Researcher: The problem here is a mixed surface. The target, holo-[acyl-carrier-protein] synthase from an Acholeplasmataceae bacterium, offers strands lined with isoleucine, leucine and valine, which reward greasy side chains. Next to them run serines, an asparagine and exposed backbone, which want hydrogen bonds, and a few charged residues sit at the rim. A binder has to serve all of these at once. I have a minibinder of 90 residues to begin from.

Target sequence: MKNIGIDIVENVRFDSFIDNPRKYSRILSDKEKDLFARITNKSRKREFLAGRFAAKEAVIKALAHSGYSFKYTRISVLNAPDGSPYVELEDCPAVKILLSLSHGKENTVAVAVLVDKDE
Starting binder: DERDRRKMRKLRRELRRLEFNIDGLILRGKHVAVFPIGPGRFMIILVFLVERKGRVVGVIAVQVEVEVSNVKRVIRLVLEAIKRRLRRSR

Modelled complex:
Amino acid sequence: MKNIGIDIVENVRFDSFIDNPRKYSRILSDKEKDLFARITNKSRKREFLAGRFAAKEAVIKALAHSGYSFKYTRISVLNAPDGSPYVELEDCPAVKILLSLSHGKENTVAVAVLVDKDE
Amino acid sequence: DERDRRKMRKLRRELRRLEFNIDGLILRGKHVAVFPIGPGRFMIILVFLVERKGRVVGVIAVQVEVEVSNVKRVIRLVLEAIKRRLRRSR
């Protein structure tokens, strides 16, 4: 393990984002916009946005001092077939990040761990 | 309340030392944060590194709400939250 980043956001922060493409387009990558467009339930949309924002903040913190500079829209948080989240970094695809999200009633927590590639 | 915060600081230290062995995976406590969310009520956020044969293969973040009067149940609540997260990964 080389580094860890942790972020916590209040879910309610994203209520104003759900129906505002100008706001959520600043957070979501193109792949994530496709996923977001398939969600119809407002509570799930809020959870999605809170999760992606918290995850990207955690990833950026885990990569602090790595010499990389990231835009939110160039980080994609996607799901494997088993439902587990994973990270794609457009600017450094060889970097391996382990990710965990926890969705509570009021808060979403994200943890990103920078590991060596063979771990 | 200062008494409640002292109890939470003690609990935080205990939780940070947690280690579980679940289905051949070692889960080691890495980070614990405690937030007040109301009178005698706290949100606890725990981060575990998931290890297999000494290598970090995953991470689990959990959050649990607890009342100060029920702090003895926290370890059970944490373990239940971890098990729910591991079931989603299967």

How does that binder meet the site?

Modeller: Every structure and every binding outcome I describe is computed; none has been measured in a laboratory. In the starting model, the binder's Phe35 and Ile45 lie against the target's Ile8, and its Val47 against the target's Val111. Strand 4 of the binder does much of the rest. Val59 sits among the target's Leu98, Leu99, Val111 and Val113, Ala61 bonds through its backbone to Ser100, and the Gln63 side chain bonds to Ser102 and to the backbone of Ser102 and Asn107. From helix 2, Arg85 reaches Ser100 and the backbone of Leu101. Each mutation is tried on the running best, which changes only when a variant is predicted to beat it.

Researcher: Say we engineer V56N into strand 4 of the binder. Gain, loss, or no real change in predicted binding?

Modeller: Loss, and a large one in the predictions, so the starting design stays the running best. Val56 only grazes the target's Met1, Leu98, Val115 and Glu119. With Asn56, the model no longer settles on a trustworthy placement of the binder, so there are no new contacts to read. The likely reason is polarity: an amide replaces a greasy side chain beside largely greasy neighbours.

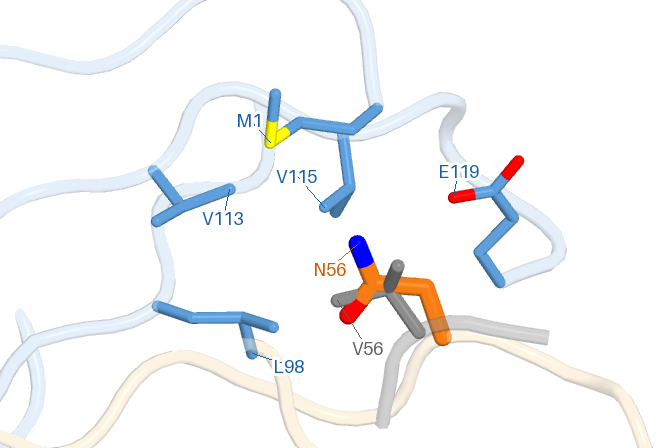
Close-up of V56N, the variant laid onto the earlier design's pose, with the old side chain gray, the new one orange and the target's Met1, Leu98, Val113, Val115 and Glu119 blue. Throughout, dashed lines are the polar contacts of just the one model drawn; the description keeps to bonds found in a majority of the models.

Researcher: So if I introduce S89H, near the end of helix 2, does predicted binding go down?

Modeller: No, it holds about steady, and the running best is unchanged. Ser89 makes only slight contact with the target's Asp82. His89 is bigger and rests against the target's Ser84 instead. This is the fringe of the interface, and the extra contact there probably adds too little to matter.

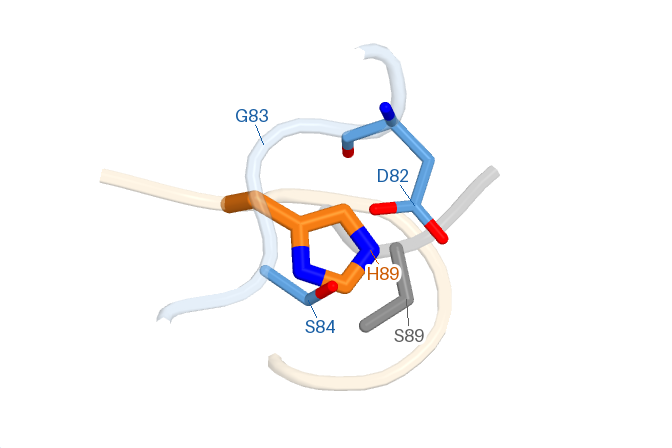
Close-up of S89H, the old binder laid onto the new pose, with the target's Asp82, Gly83 and Ser84.

Researcher: Can you tell me, is the G58D variant, in strand 4, better, worse, or the same as the running best for predicted binding?

Modeller: Better, by a plain margin in the predictions, so Asp58 is carried forward. The contacts don't explain it. Gly58 grazes the target's Leu98, and so does Asp58. Elsewhere the model even loses the bond from the binder's Arg85 to the backbone of the target's Leu101. Any benefit may come from within the binder itself, but that is a guess.

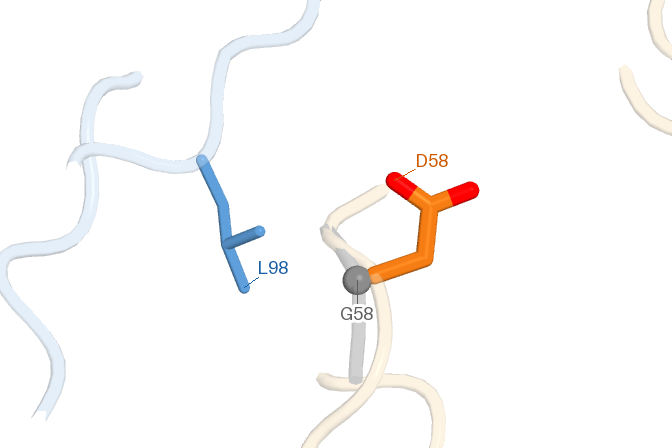
Close-up of G58D, with the target's Leu98.

Researcher: Now say we engineer A61I into the middle of strand 4. Gain, loss, or no real change in predicted binding?

Modeller: Loss, a plain one by prediction, so Ala61 stays. Ala61 bonds through its backbone to the target's Ser100 and touches Val111. Ile61 covers far more of the target, from Ser100 to Ser102 and from Val109 to Val111, but its own backbone bond to Ser100 is gone. The backbone of the binder's Val59 bonds to Ser100 instead, while the Val59 side chain leaves Leu98 and Leu99, and Gln63 loses its bond to the backbone of Asn107. I infer that the bulk of isoleucine disturbs how the strand lies, at the expense of its neighbours.

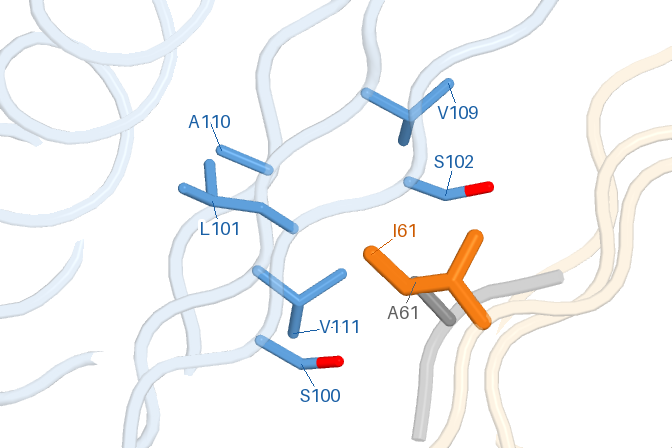
Close-up of A61I, with the target's Ser100, Leu101, Ser102, Val109, Ala110 and Val111.

Researcher: So if I introduce R85K on helix 2, does predicted binding go down?

Modeller: No, it goes up, plainly, and Lys85 joins Asp58 in the running best. With Asp58 in place, Arg85 has only a glancing contact with the target's Ser100. The Lys85 side chain bonds to Ser100 and to the backbone of Leu101, and the backbone of the binder's Gln63 gains a bond to Ser102. Both side chains are positively charged, so the difference is probably one of size and shape: the slimmer lysine seems to suit this spot better.

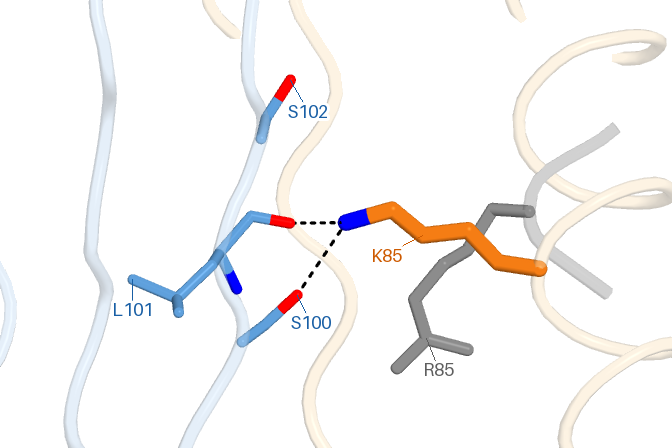
Close-up of R85K, with the target's Ser100, Leu101 and Ser102.

Researcher: Is the Q63A variant, again in strand 4, better, worse, or the same as the running best for predicted binding?

Modeller: Worse, plainly so in the model, and Gln63 stays. Its side chain bonds to the target's Ser102 and to the backbone of Ser102 and Asn107, while its own backbone also bonds to Ser102. Ala63 keeps none of these and simply lies against Val109. Some greasy contacts appear elsewhere, such as the binder's Val47 on the target's Ile4, but they don't make up the difference. The natural inference is that alanine has no polar group with which to replace the lost side-chain bonds.

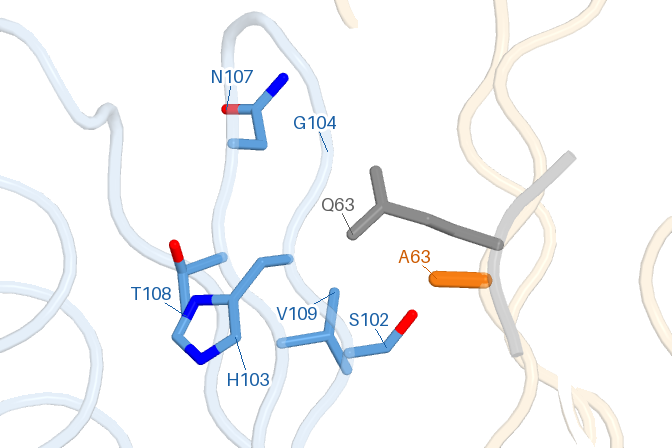
Close-up of Q63A, with the target's Ser102, His103, Gly104, Asn107, Thr108 and Val109.

Researcher: Back to the end of helix 2. Say we engineer S89N into the binder. Gain, loss, or no real change in predicted binding?

Modeller: No real change is expected, so Ser89 remains. Ser89 skims the target's Asp82, and Asn89 skims Asp82 and Ser84. The binder's Arg55 also picks up a bond to the backbone of the target's Asp118, with no visible benefit to the prediction. As with histidine here, a slightly larger polar side chain finds little to hold on to.

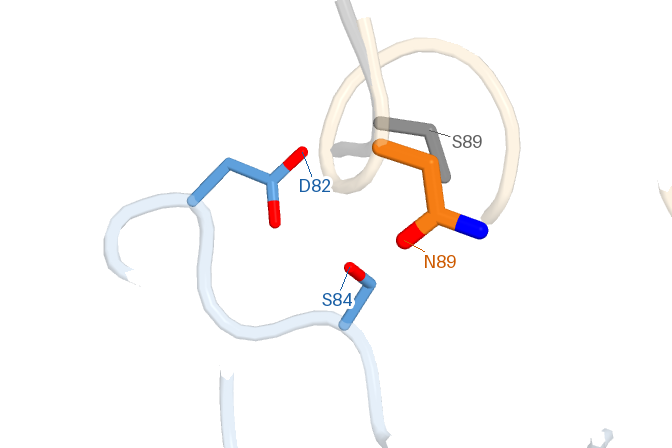
Close-up of S89N, with the target's Asp82 and Ser84.

Researcher: So if I introduce V59A in strand 4, does predicted binding go down?

Modeller: Yes, it drops a long way in the predictions, and Val59 stays. Val59 fills a greasy patch formed by the target's Leu98, Leu99, Val111 and Val113. Ala59 has only light contact with Leu98, Ser100, Val111 and Val113. Size is the likely reason, since alanine is still nonpolar but too small to fill that space.

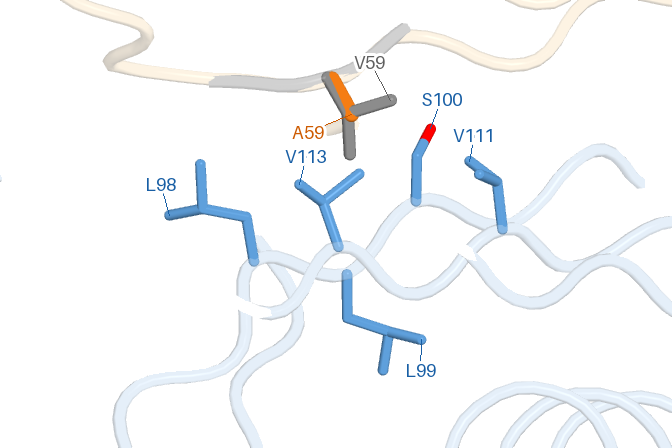
Close-up of V59A, with the target's Leu98, Leu99, Ser100, Val111 and Val113.

Researcher: Is the A61Y variant better, worse, or the same as the running best for predicted binding?

Modeller: Worse, and by a wide margin in the model, so Ala61 stays. Ala61 holds the target's Ser100 through its backbone and rests on Val111. Tyr61 gives up both and lies against Ile4 and Ile6, with the whole binder sitting differently on the target. A large aromatic ring probably can't fit where alanine sat, so the original arrangement gives way.

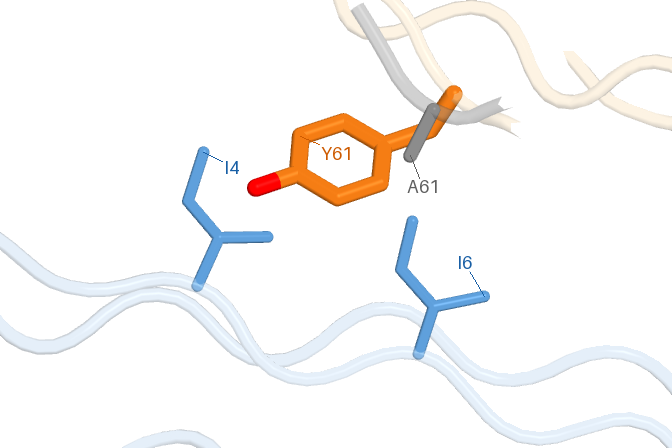
Close-up of A61Y, the old binder laid onto the new pose, with the target's Ile4 and Ile6.

Researcher: Then the other direction in size. Say we engineer A61G into the binder. Gain, loss, or no real change in predicted binding?

Modeller: Loss, again a large one by prediction, and Ala61 is kept. Gly61 retains the backbone bond to the target's Ser100 but no longer touches Val111. Nearby, the binder's Val59 also comes away from Val111, and the backbone of Gln63 loses its bond to Ser102. With no side chain, glycine offers nothing greasy to the target, and it may also leave the strand too flexible.

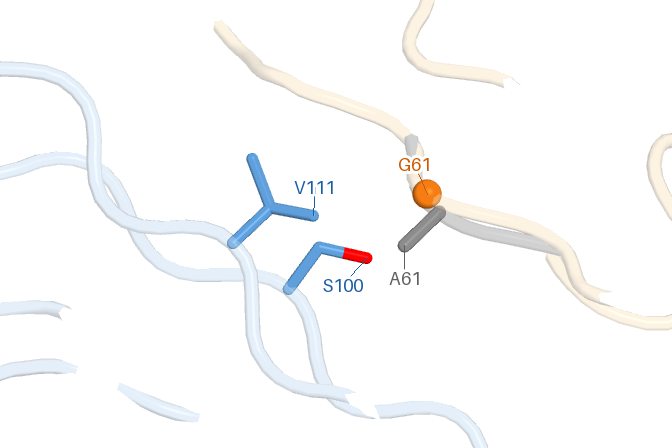
Close-up of A61G, with the target's Ser100 and Val111.

Researcher: So if I introduce I60T, one step back along strand 4, does predicted binding go down?

Modeller: Yes, it falls sharply in the predictions, so Ile60 stays. The direct contacts hardly account for it, because Ile60 and Thr60 both just brush the target's Ser100. The one bond lost is from the backbone of the binder's Gln63 to Ser102. Ile60 may matter more to the binder's own packing than to the target, and threonine is smaller and more polar.

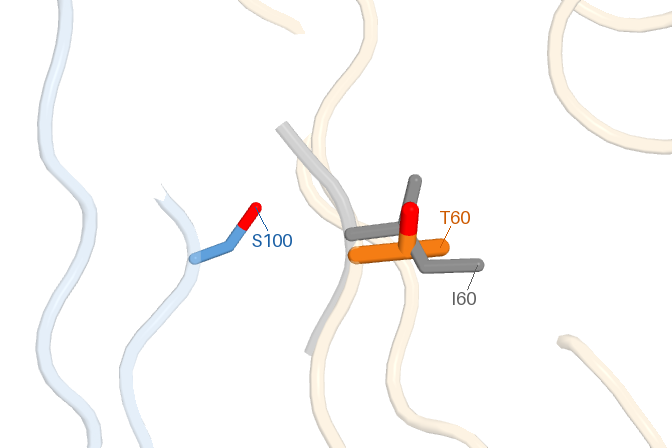
Close-up of I60T, with the target's Ser100.

Researcher: Position 58 now holds the aspartate. Is the D58V variant better, worse, or the same as the running best for predicted binding?

Modeller: Worse, by a large predicted margin, and Asp58 stays. Asp58 only grazes the target's Leu98, yet with Val58 the model can't place the binder with any assurance. So slight a contact doesn't explain so large a drop. All I can infer is that a greasy side chain doesn't suit this position, whereas an acidic one does.

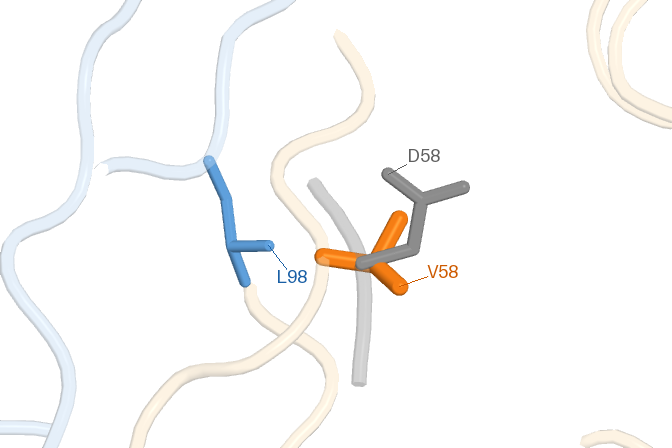
Close-up of D58V, the variant laid onto the earlier design's pose, with the target's Leu98.

Researcher: Threonine at 60 is smaller than isoleucine, so consider something larger. Say we engineer I60F into the binder. Gain, loss, or no real change in predicted binding?

Modeller: Loss, and a large one in the model, so Ile60 holds its place. Phe60 brushes the target's Ser100 just as Ile60 does. The damage shows elsewhere: the backbone of the binder's Gln63 loses its bond to Ser102, and Lys85 loses its bond to Ser100. Phenylalanine is greasy but bulky, so with the threonine result in mind, this position appears sensitive to size as well as polarity.

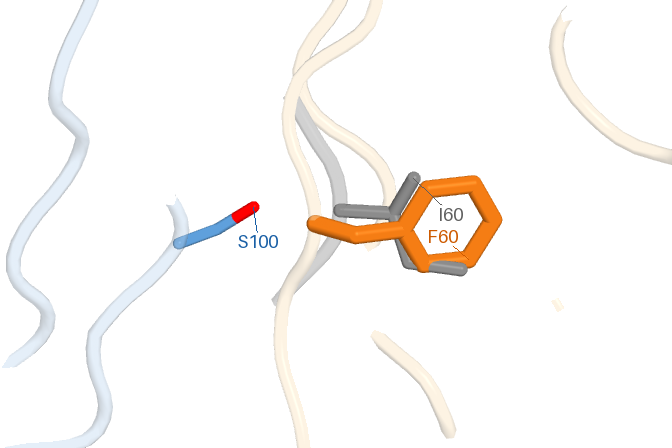
Close-up of I60F, with the target's Ser100.

Researcher: So if I introduce A61V, does predicted binding go down?

Modeller: No, it goes up, by a plain margin, and Val61 joins Asp58 and Lys85 in the running best. Val61 keeps the backbone bond to the target's Ser100 that Ala61 makes. It also adds to the contact with Val111 by reaching Ser100, Leu101 and Val109. Valine seems to be the size that fits, covering more greasy surface than alanine without costing the strand its bond.

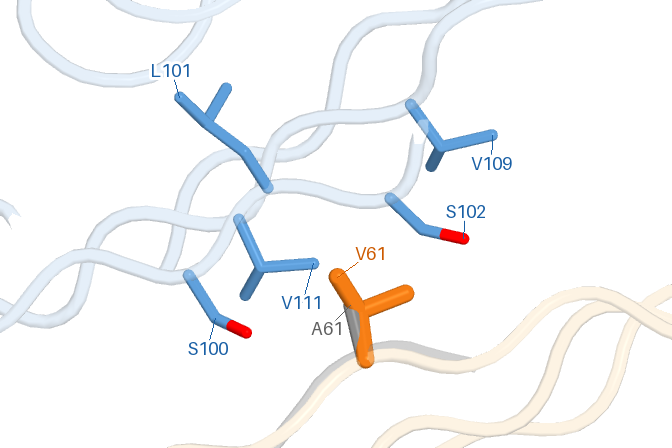
Close-up of A61V, with the target's Ser100, Leu101, Ser102, Val109 and Val111.

Researcher: With Val61 in place, position 63 might behave differently. Is the Q63A variant better, worse, or the same as this new running best for predicted binding?

Modeller: Worse, and this time by a large predicted margin, so Gln63 stays. It again gives up the bonds to the target's Ser102 and to the backbone of Ser102 and Asn107, along with a contact with Gly104. Ala63 lies against Val109, while the binder's Val61 loses its own contact with that same residue. The inference from before still fits: a small nonpolar side chain can't satisfy the polar groups here.

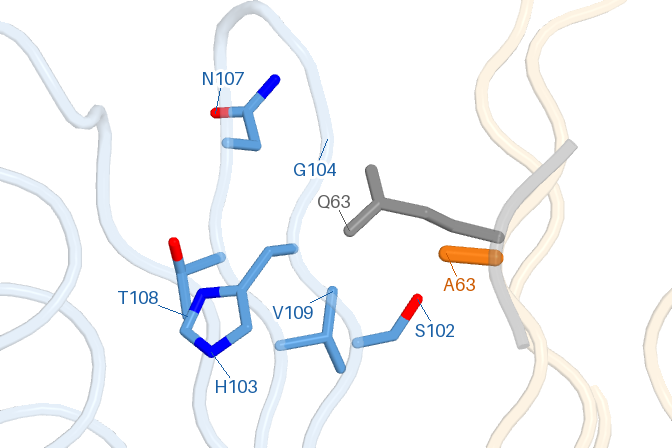
Close-up of Q63A on the binder carrying Val61, with the target's Ser102, His103, Gly104, Asn107, Thr108 and Val109.

Researcher: Over to strand 3. Say we engineer M43L into the binder. Gain, loss, or no real change in predicted binding?

Modeller: No real change is predicted, and Met43 stays. Met43 has no lasting contact with the target, while Leu43 settles against Asn107. That is a greasy side chain meeting a polar one, which probably earns little.

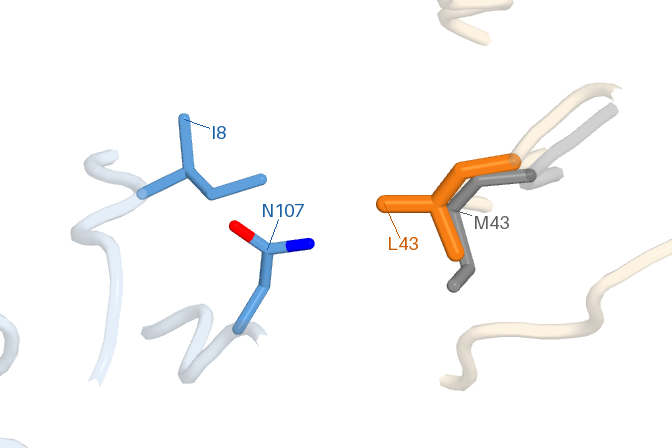
Close-up of M43L, with the target's Ile8 and Asn107.

Researcher: So if I introduce I45V, also in strand 3, does predicted binding go down?

Modeller: No, it holds about steady, and Ile45 is kept. Ile45 touches the target's Ile8 and Val109; the shorter Val45 keeps only Val109. The binder's Met43 now rests against Asn107. Valine is still greasy, which may be enough to preserve most of what this position gives.

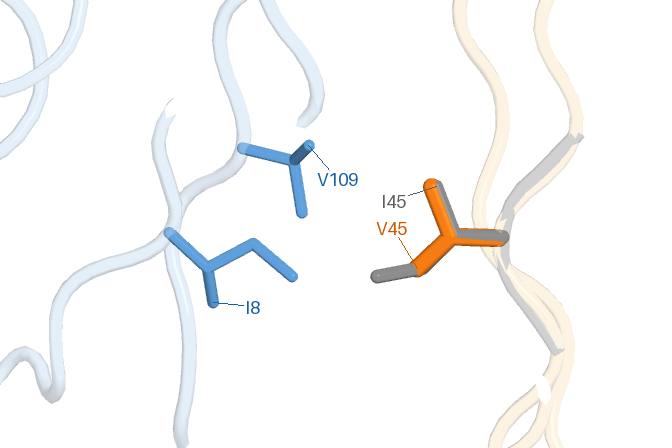
Close-up of I45V, with the target's Ile8 and Val109.

Researcher: Is the V57I variant, in strand 4, better, worse, or the same as the running best for predicted binding?

Modeller: The same, near enough, in the predictions, so Val57 stays. Valine and isoleucine both make only slight contact with the target's Leu98. They are also close in character, so a similar result is unsurprising.

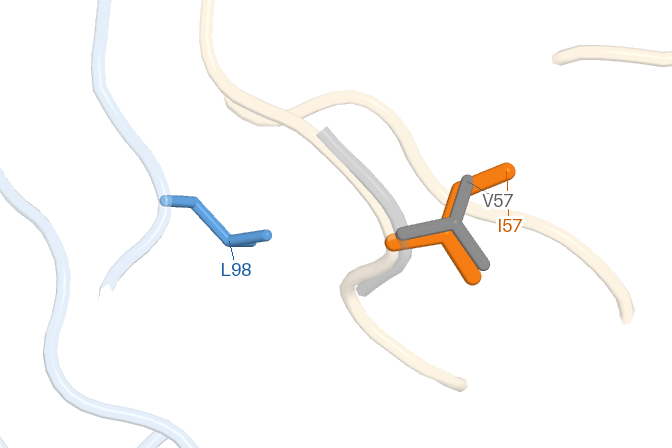
Close-up of V57I, with the target's Leu98.

Researcher: Where does that leave the best design overall?

Modeller: It is the starting binder with G58D, R85K and A61V, and it is predicted to bind far better than the start. The model places it with confidence.

Final binder: DERDRRKMRKLRRELRRLEFNIDGLILRGKHVAVFPIGPGRFMIILVFLVERKGRVVDVIVVQVEVEVSNVKRVIRLVLEAIKRKLRRSR

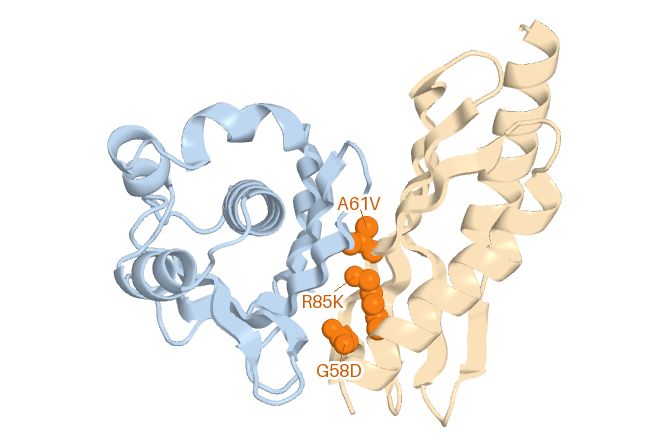
The whole final complex, with the target pale blue, the binder pale orange and the side chains that differ from the start shown as orange spheres.

Researcher: So what does this target want from a binder?

Modeller: Above all, the predictions favor a well-fitted strand 4. At binder position 59 they favor valine, which fills the greasy patch around the target's Leu98, Leu99, Val111 and Val113; alanine is too small. At 61 they again favor valine, which combines a backbone bond to Ser100 with cover over Val109 and Val111. Glycine and tyrosine fare far worse there, and alanine falls short of valine. Isoleucine also does poorly, though it was tried before Lys85 was in place, so that comparison is less direct.

At 63 the predictions favor glutamine, whose side chain bonds to Ser102 and to the backbone of Ser102 and Asn107. Alanine loses in both settings. At 85 they favor lysine over arginine, at least alongside Asp58, and in the final model it bonds to the backbone of Leu101.

Researcher: And the positions that hardly touch the target?

Modeller: Some of them matter a great deal. The predictions favor aspartate at 58, above glycine and far above valine, for reasons the contacts don't show. They favor keeping isoleucine at 60, where both threonine and phenylalanine do badly, and avoiding asparagine at 56. Positions 43, 45, 57 and 89 tolerate the few changes tried. The binder's Lys30, His31, Phe35, Val47 and Leu49 also line the interface, but none was varied, so their importance remains open.